Mutations in a nanobody modelled against a Flavobacteriales DUF4398 domain-containing protein

The target was a DUF4398 domain-containing protein from Flavobacteriales, possibly a single domain of it.

Target sequence: MLKNYLFLLIFSFSFLNSFSQSDCSGAQAYIVYALSNSNSALEANNLTHAKYYAAKAKESFENVQESLKDCQCDQVDDFVYDAIAYLSKAESAEKKEKAYYYAQKGKELAQATIEKLDRCTMTGSGSDVSSNTTYEADELSSIAKQQEQLKQQQLALQQKQAELKQQLIQKEAQELTLKKEVLISKMTSVVKNNIRTFNDALKNFNCTNEILEDSSNQIDLNNQSLESIRLHFINILTELSSEYTLKLKSCI

Starting nanobody, numbered sequentially along the chain: QVQLVESGGGSVQAGGSLRLSCAASGSVFNISPMGWYRQAPGKQRELVAAISTFGSREYADFVKGRFTISRDNAKNTVYLQMNSLKPEDTAVYYCKAKAPGGGGGGESYDYWGQGTQVTVSS

In silico complex, binder last:
Amino acid sequence: MLKNYLFLLIFSFSFLNSFSQSDCSGAQAYIVYALSNSNSALEANNLTHAKYYAAKAKESFENVQESLKDCQCDQVDDFVYDAIAYLSKAESAEKKEKAYYYAQKGKELAQATIEKLDRCTMTGSGSDVSSNTTYEADELSSIAKQQEQLKQQQLALQQKQAELKQQLIQKEAQELTLKKEVLISKMTSVVKNNIRTFNDALKNFNCTNEILEDSSNQIDLNNQSLESIRLHFINILTELSSEYTLKLKSCI
Amino acid sequence: QVQLVESGGGSVQAGGSLRLSCAASGSVFNISPMGWYRQAPGKQRELVAAISTFGSREYADFVKGRFTISRDNAKNTVYLQMNSLKPEDTAVYYCKAKAPGGGGGGESYDYWGQGTQVTVSS
């Protein structure tokens, strides 16, 4: 019994020493999301999306801040505090320009935090090893290579995620462009066919001096929203029907 | 974001002719109706002629066959051919178009040109 308590006291003392050691792995994990969400805020097409991603970036920085309780790294607390303040302003911005300005500040502080955390974690490994410990030097070199490889893999995955997100946005934009082109082509044909059909009726009633003119609109609708394109064709068909009705009445 | 530019105004003797042009530019999609209004000094602006999208035409009573409105949709241009001009036709002539706003809300707005002076001397 006494030997077991002494062994537990030694382990408890060792756990206290281990518990007092810096652990920045949580902060390093969350700061990746803070950077990614800050970038998403900057790439947003509208104020609502920019504010959404600014809020997500702020949440990520708040998780970093909580993780810093276990991490001894100078200046990172200040970077994270400032980033939360800027991203709060981005989240509550009333104009896109302000949201982007503050999200950019959040991105810059995320980058600074990553760089500082990397320096802090490397400083804890920096001690000279004598040349007499060749096996231990090879083991430490192998462990350091594995840590660097894992770090490079994490960075590569982050880059791949950003690339895939960009490809998705690009594909969605291409699909929208195709939908607009199909709608414009189909509805232009419908309008022209209706003009032809209505004029055939007017000619059969000897209303030839009252024909509908071809309104060949060479307007580039592709730069308009899909809803604006729909409203354009609804308005055109409504006007065509109204003018046709007036021309029919003039034949009476 | 529609701009209307009038041209073809000037001075002419009574009985003469002028042809006004109104070119629409900017983010134009489906300008209808388009038309010409005039304003003489001390008078209210009044309709002269209008043309709808598919060619229905409206003329003020005082035109009485003297003026003809036409449209070139490929150029987004409306013309007013004015024949048998009278001194009482002296006015600033304004082009008007009704077109959608850029916001996609489905509302149409009136757009006006800066005007072109027509002077008919006796």

No experimental measurements were used; all structures and binding effects were computational predictions.

Trial 1 put arginine in place of the nanobody's Ser52, a CDR2 residue that hydrogen-bonded to target Glu243. Predicted target engagement improved over the starting design, and this variant became the baseline. Arg52 formed a salt bridge with target Glu239, hydrogen-bonded to Ser242 and lay against Glu243, while nanobody Thr53 lost its bond to Glu239. A long, positively charged side chain probably suited this acidic stretch of helix.

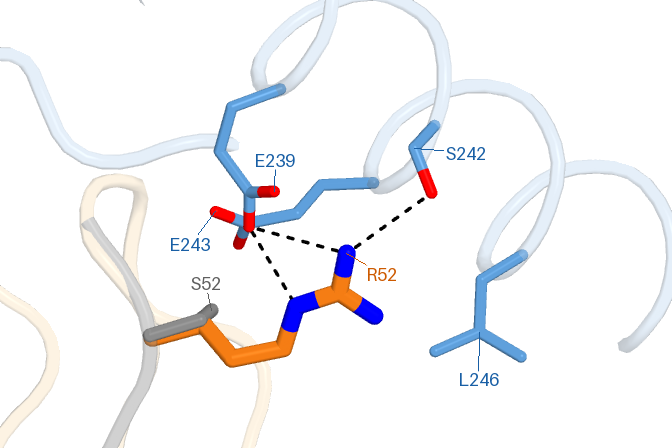
Arginine in place of Ser52 near Glu239, Ser242 and Glu243, with the old side chain gray, the new one orange and target residues blue. Throughout, dashed lines are the polar contacts of just the one model drawn; a bond that most other predictions lack is treated as absent in the text.

Trial 2 put alanine in place of CDR3 Gly105, which only grazed target Gln224 and Ser228. Recognition of the target was predicted to continue essentially unaltered, and the baseline stood. Ala105 met target Leu231, while a salt bridge from nanobody Arg71 to target Glu213 disappeared. The changes may have been minor or offset each other.

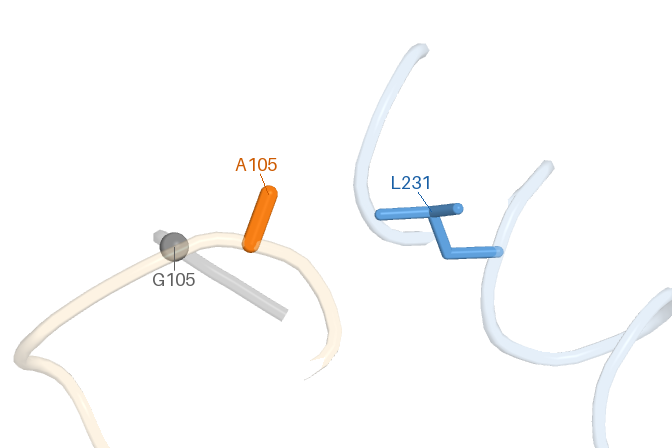
Alanine in place of Gly105 near target Leu231, with the old binder laid onto the new pose.

Trial 3 put glycine in place of Arg52, which engaged target Glu239, Ser242 and Glu243. The computed binding was weaker than the baseline's. Gly52 scarcely reached Glu243, and the Arg71 bridge was also absent. Losing the arginine's salt bridge and hydrogen bond was the likely cost.

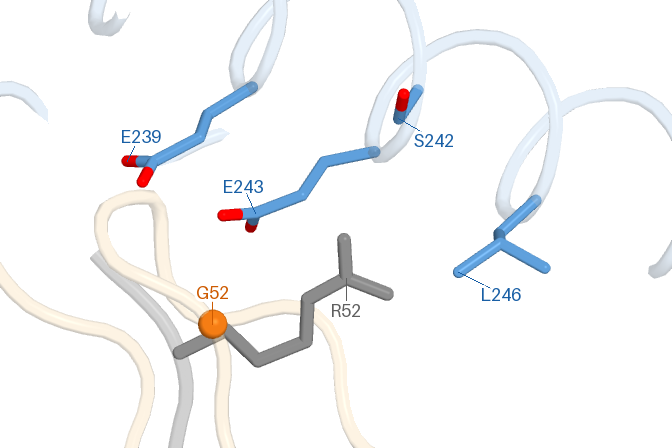
Glycine in place of Arg52 near target Glu239, Ser242 and Glu243.

Trial 4 put aspartate in place of CDR3 Gly104, which brushed target Gln224, Ser225 and Ser228. On its own, the mutation appeared binding-neutral in the prediction and was not kept. Asp104 made only glancing contact with Ser228, so its charge probably had little to act on.

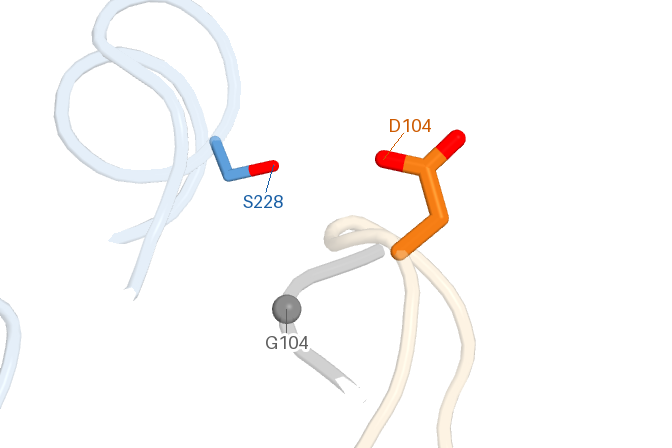
Aspartate in place of Gly104 near target Ser228, with the old binder laid onto the new pose.

Trial 5 put tyrosine in place of CDR2 Gly55, whose backbone hydrogen-bonded to target Glu243. The target was predicted to be held far more weakly than by the baseline. The nanobody shifted, and Tyr55 rested against target Glu213 and Ser215 without the backbone bond. Nanobody Asn30 and Ser32 gained contacts, but Arg52 lost target Ser242 and the Arg71 bridge broke. The loop may have needed glycine's small size or backbone freedom.

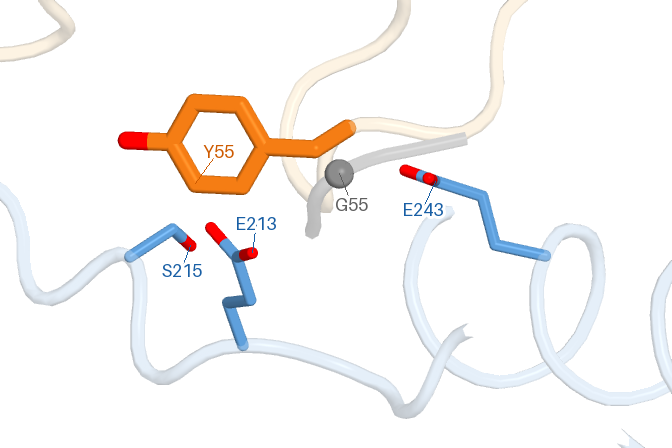
Tyrosine in place of Gly55 near target Glu213, Ser215 and Glu243.

Trial 6 put tyrosine in place of Arg52, the partner of target Glu239, Ser242 and Glu243. Predicted engagement was reduced relative to the baseline. Tyr52 still lay against Glu243 but made neither polar link, and a new contact between nanobody Phe54 and target Ser215 did not compensate. Bulk apparently could not replace arginine's charged tip.

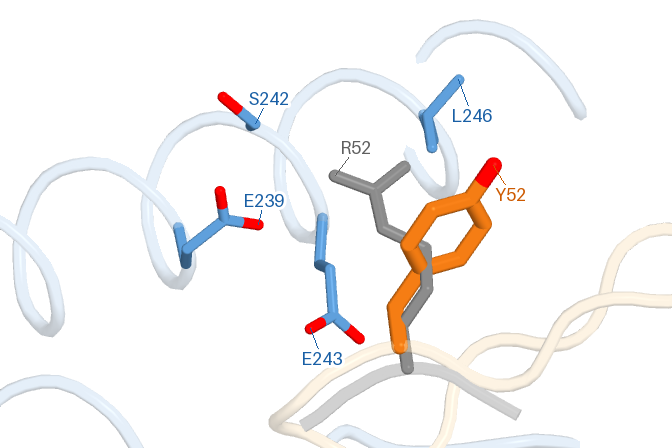
Tyrosine in place of Arg52 near target Glu239, Ser242 and Glu243.

Trial 7 put threonine in place of CDR1 Ile31, which leaned on target Ile219. Recognition was expected to stay about the same, and the baseline was retained. Thr31 touched target Ile236 instead, perhaps trading one modest nonpolar contact for another.

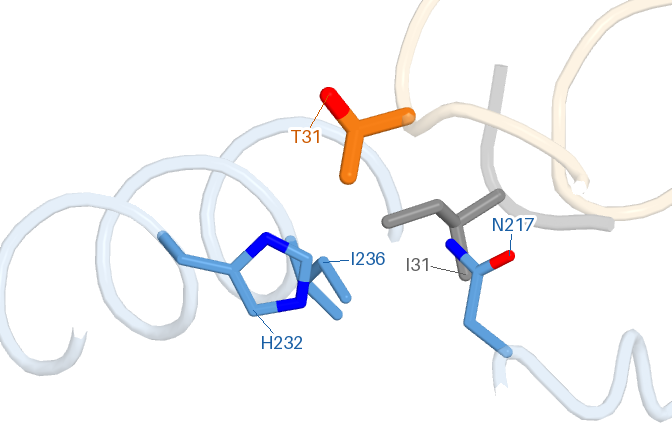
Threonine in place of Ile31 near target Asn217, His232 and Ile236, with the old binder laid onto the new pose.

Trial 8 put asparagine in place of Arg52, which bridged to target Glu239 and contacted Ser242 and Glu243. Computed binding fell far below the baseline. The variant could not be reliably placed on the target. A short, neutral amide could not supply the salt bridge, though that did not explain why it fared worse than glycine.

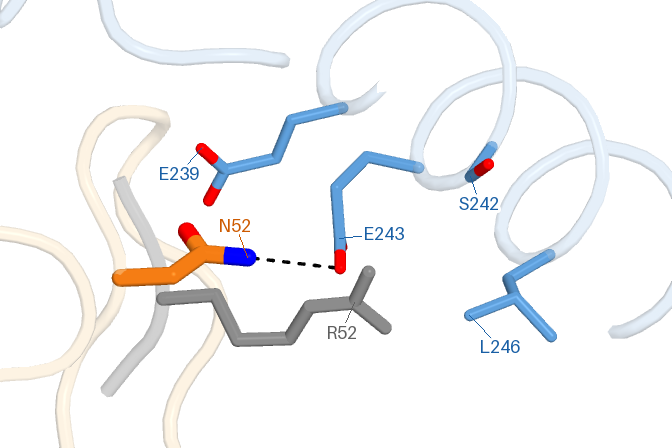
Asparagine in place of Arg52, with target Glu239, Ser242 and Glu243.

Trial 9 put tyrosine in place of CDR1 Asn30, which touched Asn217 in a target loop. By itself, the mutation appeared to favor binding in the model, and it entered the baseline. The pose moved, with Tyr30 settling against target Asn235 and Ile236. Nanobody Val28 reached target Gln224 and Phe54 reached Ser215, while Thr53 lost a backbone bond to Ser215 and the Arg71 bridge was lost. The broad ring plausibly covered helical surface that asparagine had missed, although the repositioning may also have contributed.

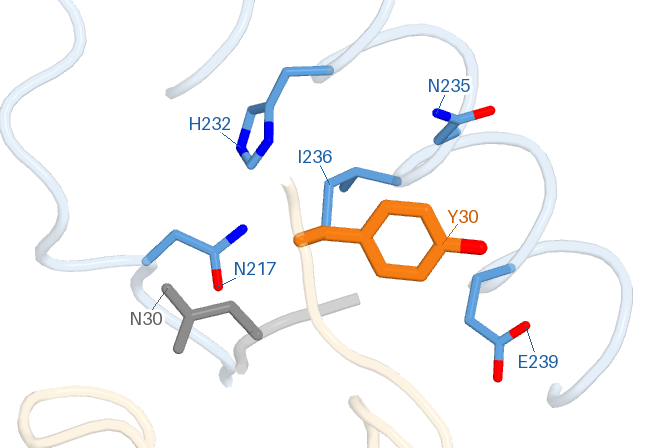
Tyrosine in place of Asn30 near target Asn217, Asn235 and Ile236, with the old binder laid onto the new pose.

Trial 10 put arginine in place of CDR3 Pro100, which had no consistent contact with the target. The target was predicted to be held more tightly, and the mutation was carried forward. Arg100 hydrogen-bonded to target Asn235. In CDR1, Val28 exchanged its packing against target Gln224 for a backbone hydrogen bond, and Phe29 gained contact with Leu231 and a backbone bond to His232. Either arginine's reach or the closer fit of CDR1 could have accounted for the gain.

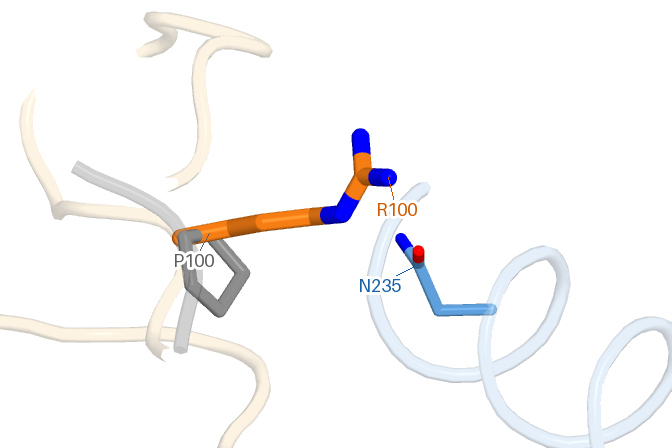
Arginine in place of Pro100 near target Asn235.

Trial 11 put asparagine in place of CDR1 Ser32, which lay at the edge of contact with target Glu239. Predicted engagement improved, and the baseline was updated. Asn32 hydrogen-bonded to Glu239, probably because the longer amide closed the gap. Nanobody Phe29, Tyr30 and Gly103 gained contacts with target Ile219, Gln218 and Ser228, respectively. The recently formed backbone bonds of Val28 and Phe29 were lost, as was Tyr30's contact with Ile236.

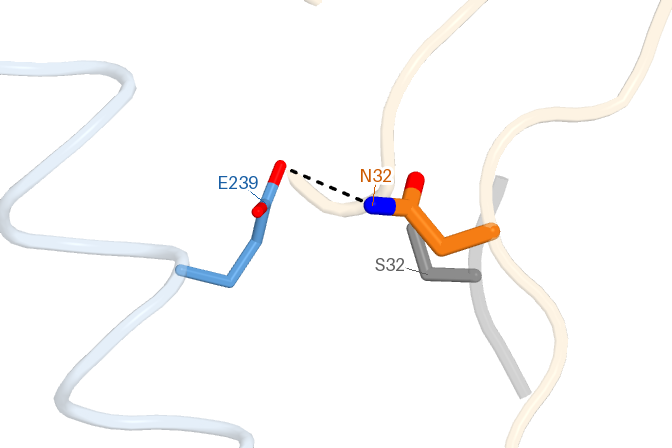
Asparagine in place of Ser32 near target Glu239.

Trial 12 put isoleucine in place of Arg52, still in contact with target Glu239, Ser242 and Glu243. Recognition was predicted to deteriorate sharply from the baseline. No dependable binding arrangement emerged. A branched hydrocarbon presumably made a poor neighbor for the glutamates, offering neither charge nor a hydrogen-bonding group.

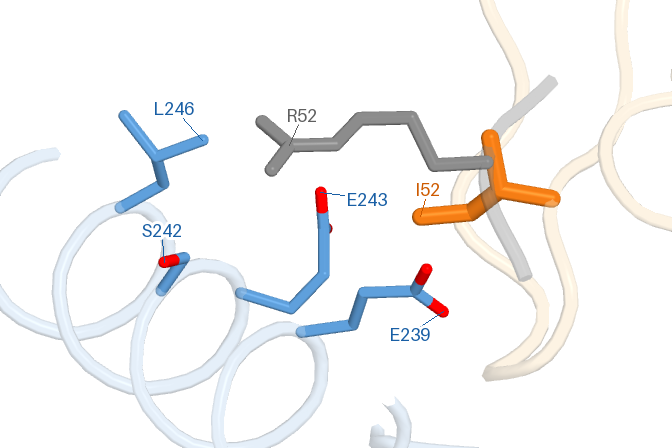
Isoleucine in place of Arg52, with target Glu239, Ser242 and Glu243.

Trial 13 put asparagine in place of Arg52 on the updated baseline, where arginine had the same target partners. The computed binding was much weaker. This time a shifted pose was obtained, with Asn52 hydrogen-bonded to target Glu243 but not to Glu239 or Ser242. Nanobody Phe29 left target Ser228 and Leu231 for Gln224, and Tyr30 left Asn235 for His232 and Ile236. The intervening mutations apparently had not made the arginine dispensable.

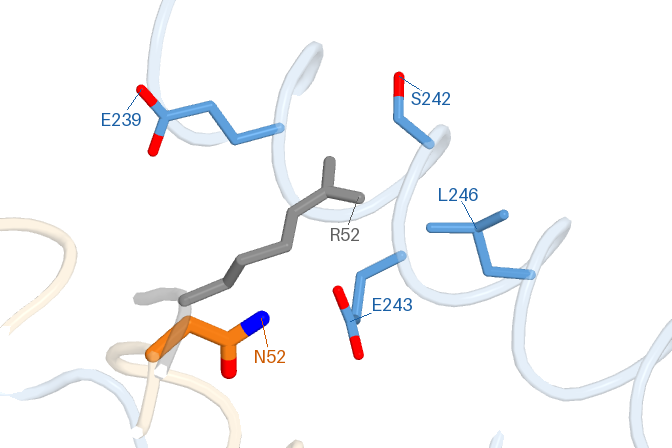
Asparagine in place of Arg52 near target Glu239, Ser242 and Glu243.

Trial 14 put aspartate in place of CDR2 Phe54. This residue nestled among target Ile195, Ser215, Ile236, Glu239, Leu240 and Glu243, and its backbone hydrogen-bonded to Glu243 and to the backbone of Glu213. Taken alone, the mutation appeared to disfavor binding strongly in the prediction, and it was discarded. The complex could not be modelled with confidence. Aspartate probably both vacated a hydrophobic pocket and brought negative charge near the glutamates.

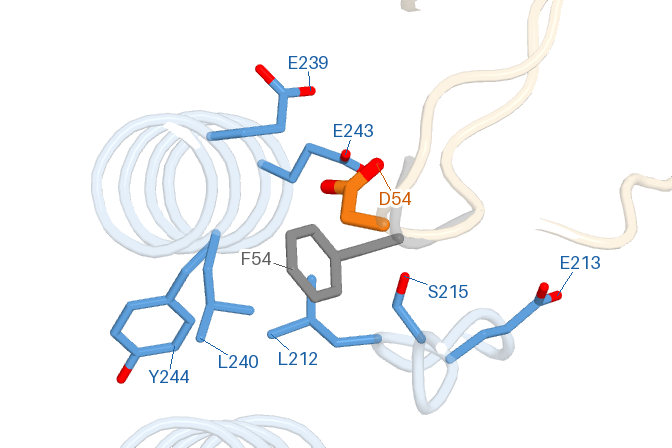
Aspartate in place of Phe54 near target Glu213, Glu239, Leu240 and Glu243, with the variant laid onto the earlier design's pose.

Trial 15 put isoleucine in place of CDR2 Thr53, whose backbone hydrogen-bonded to target Glu243. The target was predicted to be held about equally tightly, so the baseline remained. Ile53 kept that bond and added contact with target Ile236 and Glu239, while nanobody Tyr30 lost Gln218. The backbone seemed to matter more here than the choice between these branched side chains.

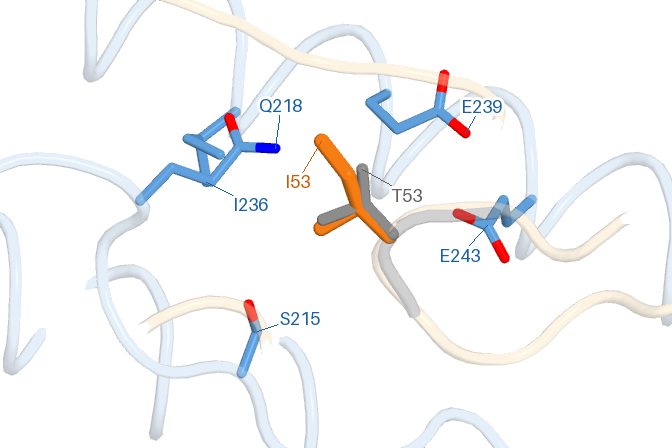
Isoleucine in place of Thr53 near target Ile236, Glu239 and Glu243.

Trial 16 put histidine in place of Phe54, which sat against target Ile195, Ile236, Leu240 and their polar neighbors. Predicted engagement was greatly reduced relative to the baseline. The variant had no trustworthy placement on the target. Since histidine is aromatic and mostly uncharged, the result suggested that the pocket needed phenylalanine's size and nonpolar character.

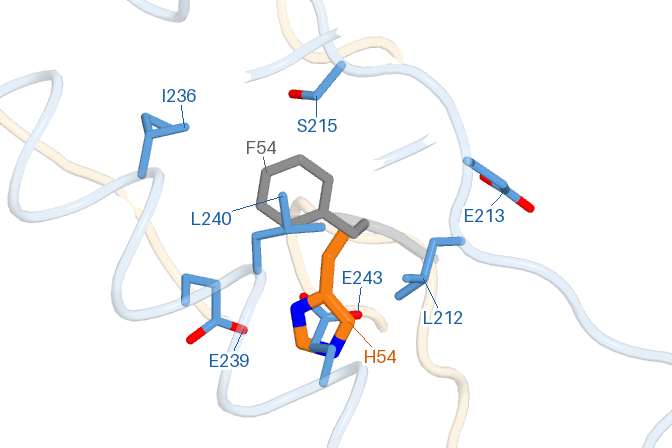
Histidine in place of Phe54 near target Ile236, Glu239, Leu240 and Glu243, with the variant laid onto the earlier design's pose.

The best design overall came from trial 11 and carried Tyr30, Asn32, Arg52 and Arg100. It was predicted to bind far better than the starting nanobody, with a confidently modelled interface.

Final nanobody: QVQLVESGGGSVQAGGSLRLSCAASGSVFYINPMGWYRQAPGKQRELVAAIRTFGSREYADFVKGRFTISRDNAKNTVYLQMNSLKPEDTAVYYCKAKARGGGGGGESYDYWGQGTQVTVSS

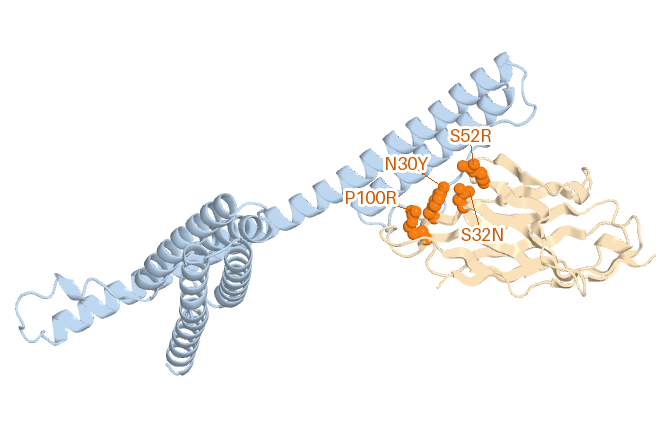
The whole final complex, with the target pale blue, the nanobody pale orange and the side chains that differ from the start as orange spheres.

The predictions favored a binder anchored by CDR2 on the target helix bearing Glu239 and Glu243. Nanobody position 52 did best with arginine, whose length and charge reached Glu239 and Ser242. Position 54 called for a large nonpolar ring against target Ile195, Ile236 and Leu240. Backbone bonds from nanobody residues 53 to 56 converged on target Glu243, and Arg57 paired with Glu213 in the adjoining loop.

Around this core, the models favored tyrosine at nanobody position 30 against target Asn235 and Gln218, asparagine at 32 to reach Glu239, and arginine over proline at 100, although its bond to Asn235 was not evident in the final model. Nanobody Phe29, never varied, covered target Ile219, Leu231 and His232. The mutations tried at positions 31, 53, 104 and 105 made little predicted difference. The predictions argued against neutral replacements for Arg52, polar or acidic replacements for Phe54, and a bulky residue in place of Gly55.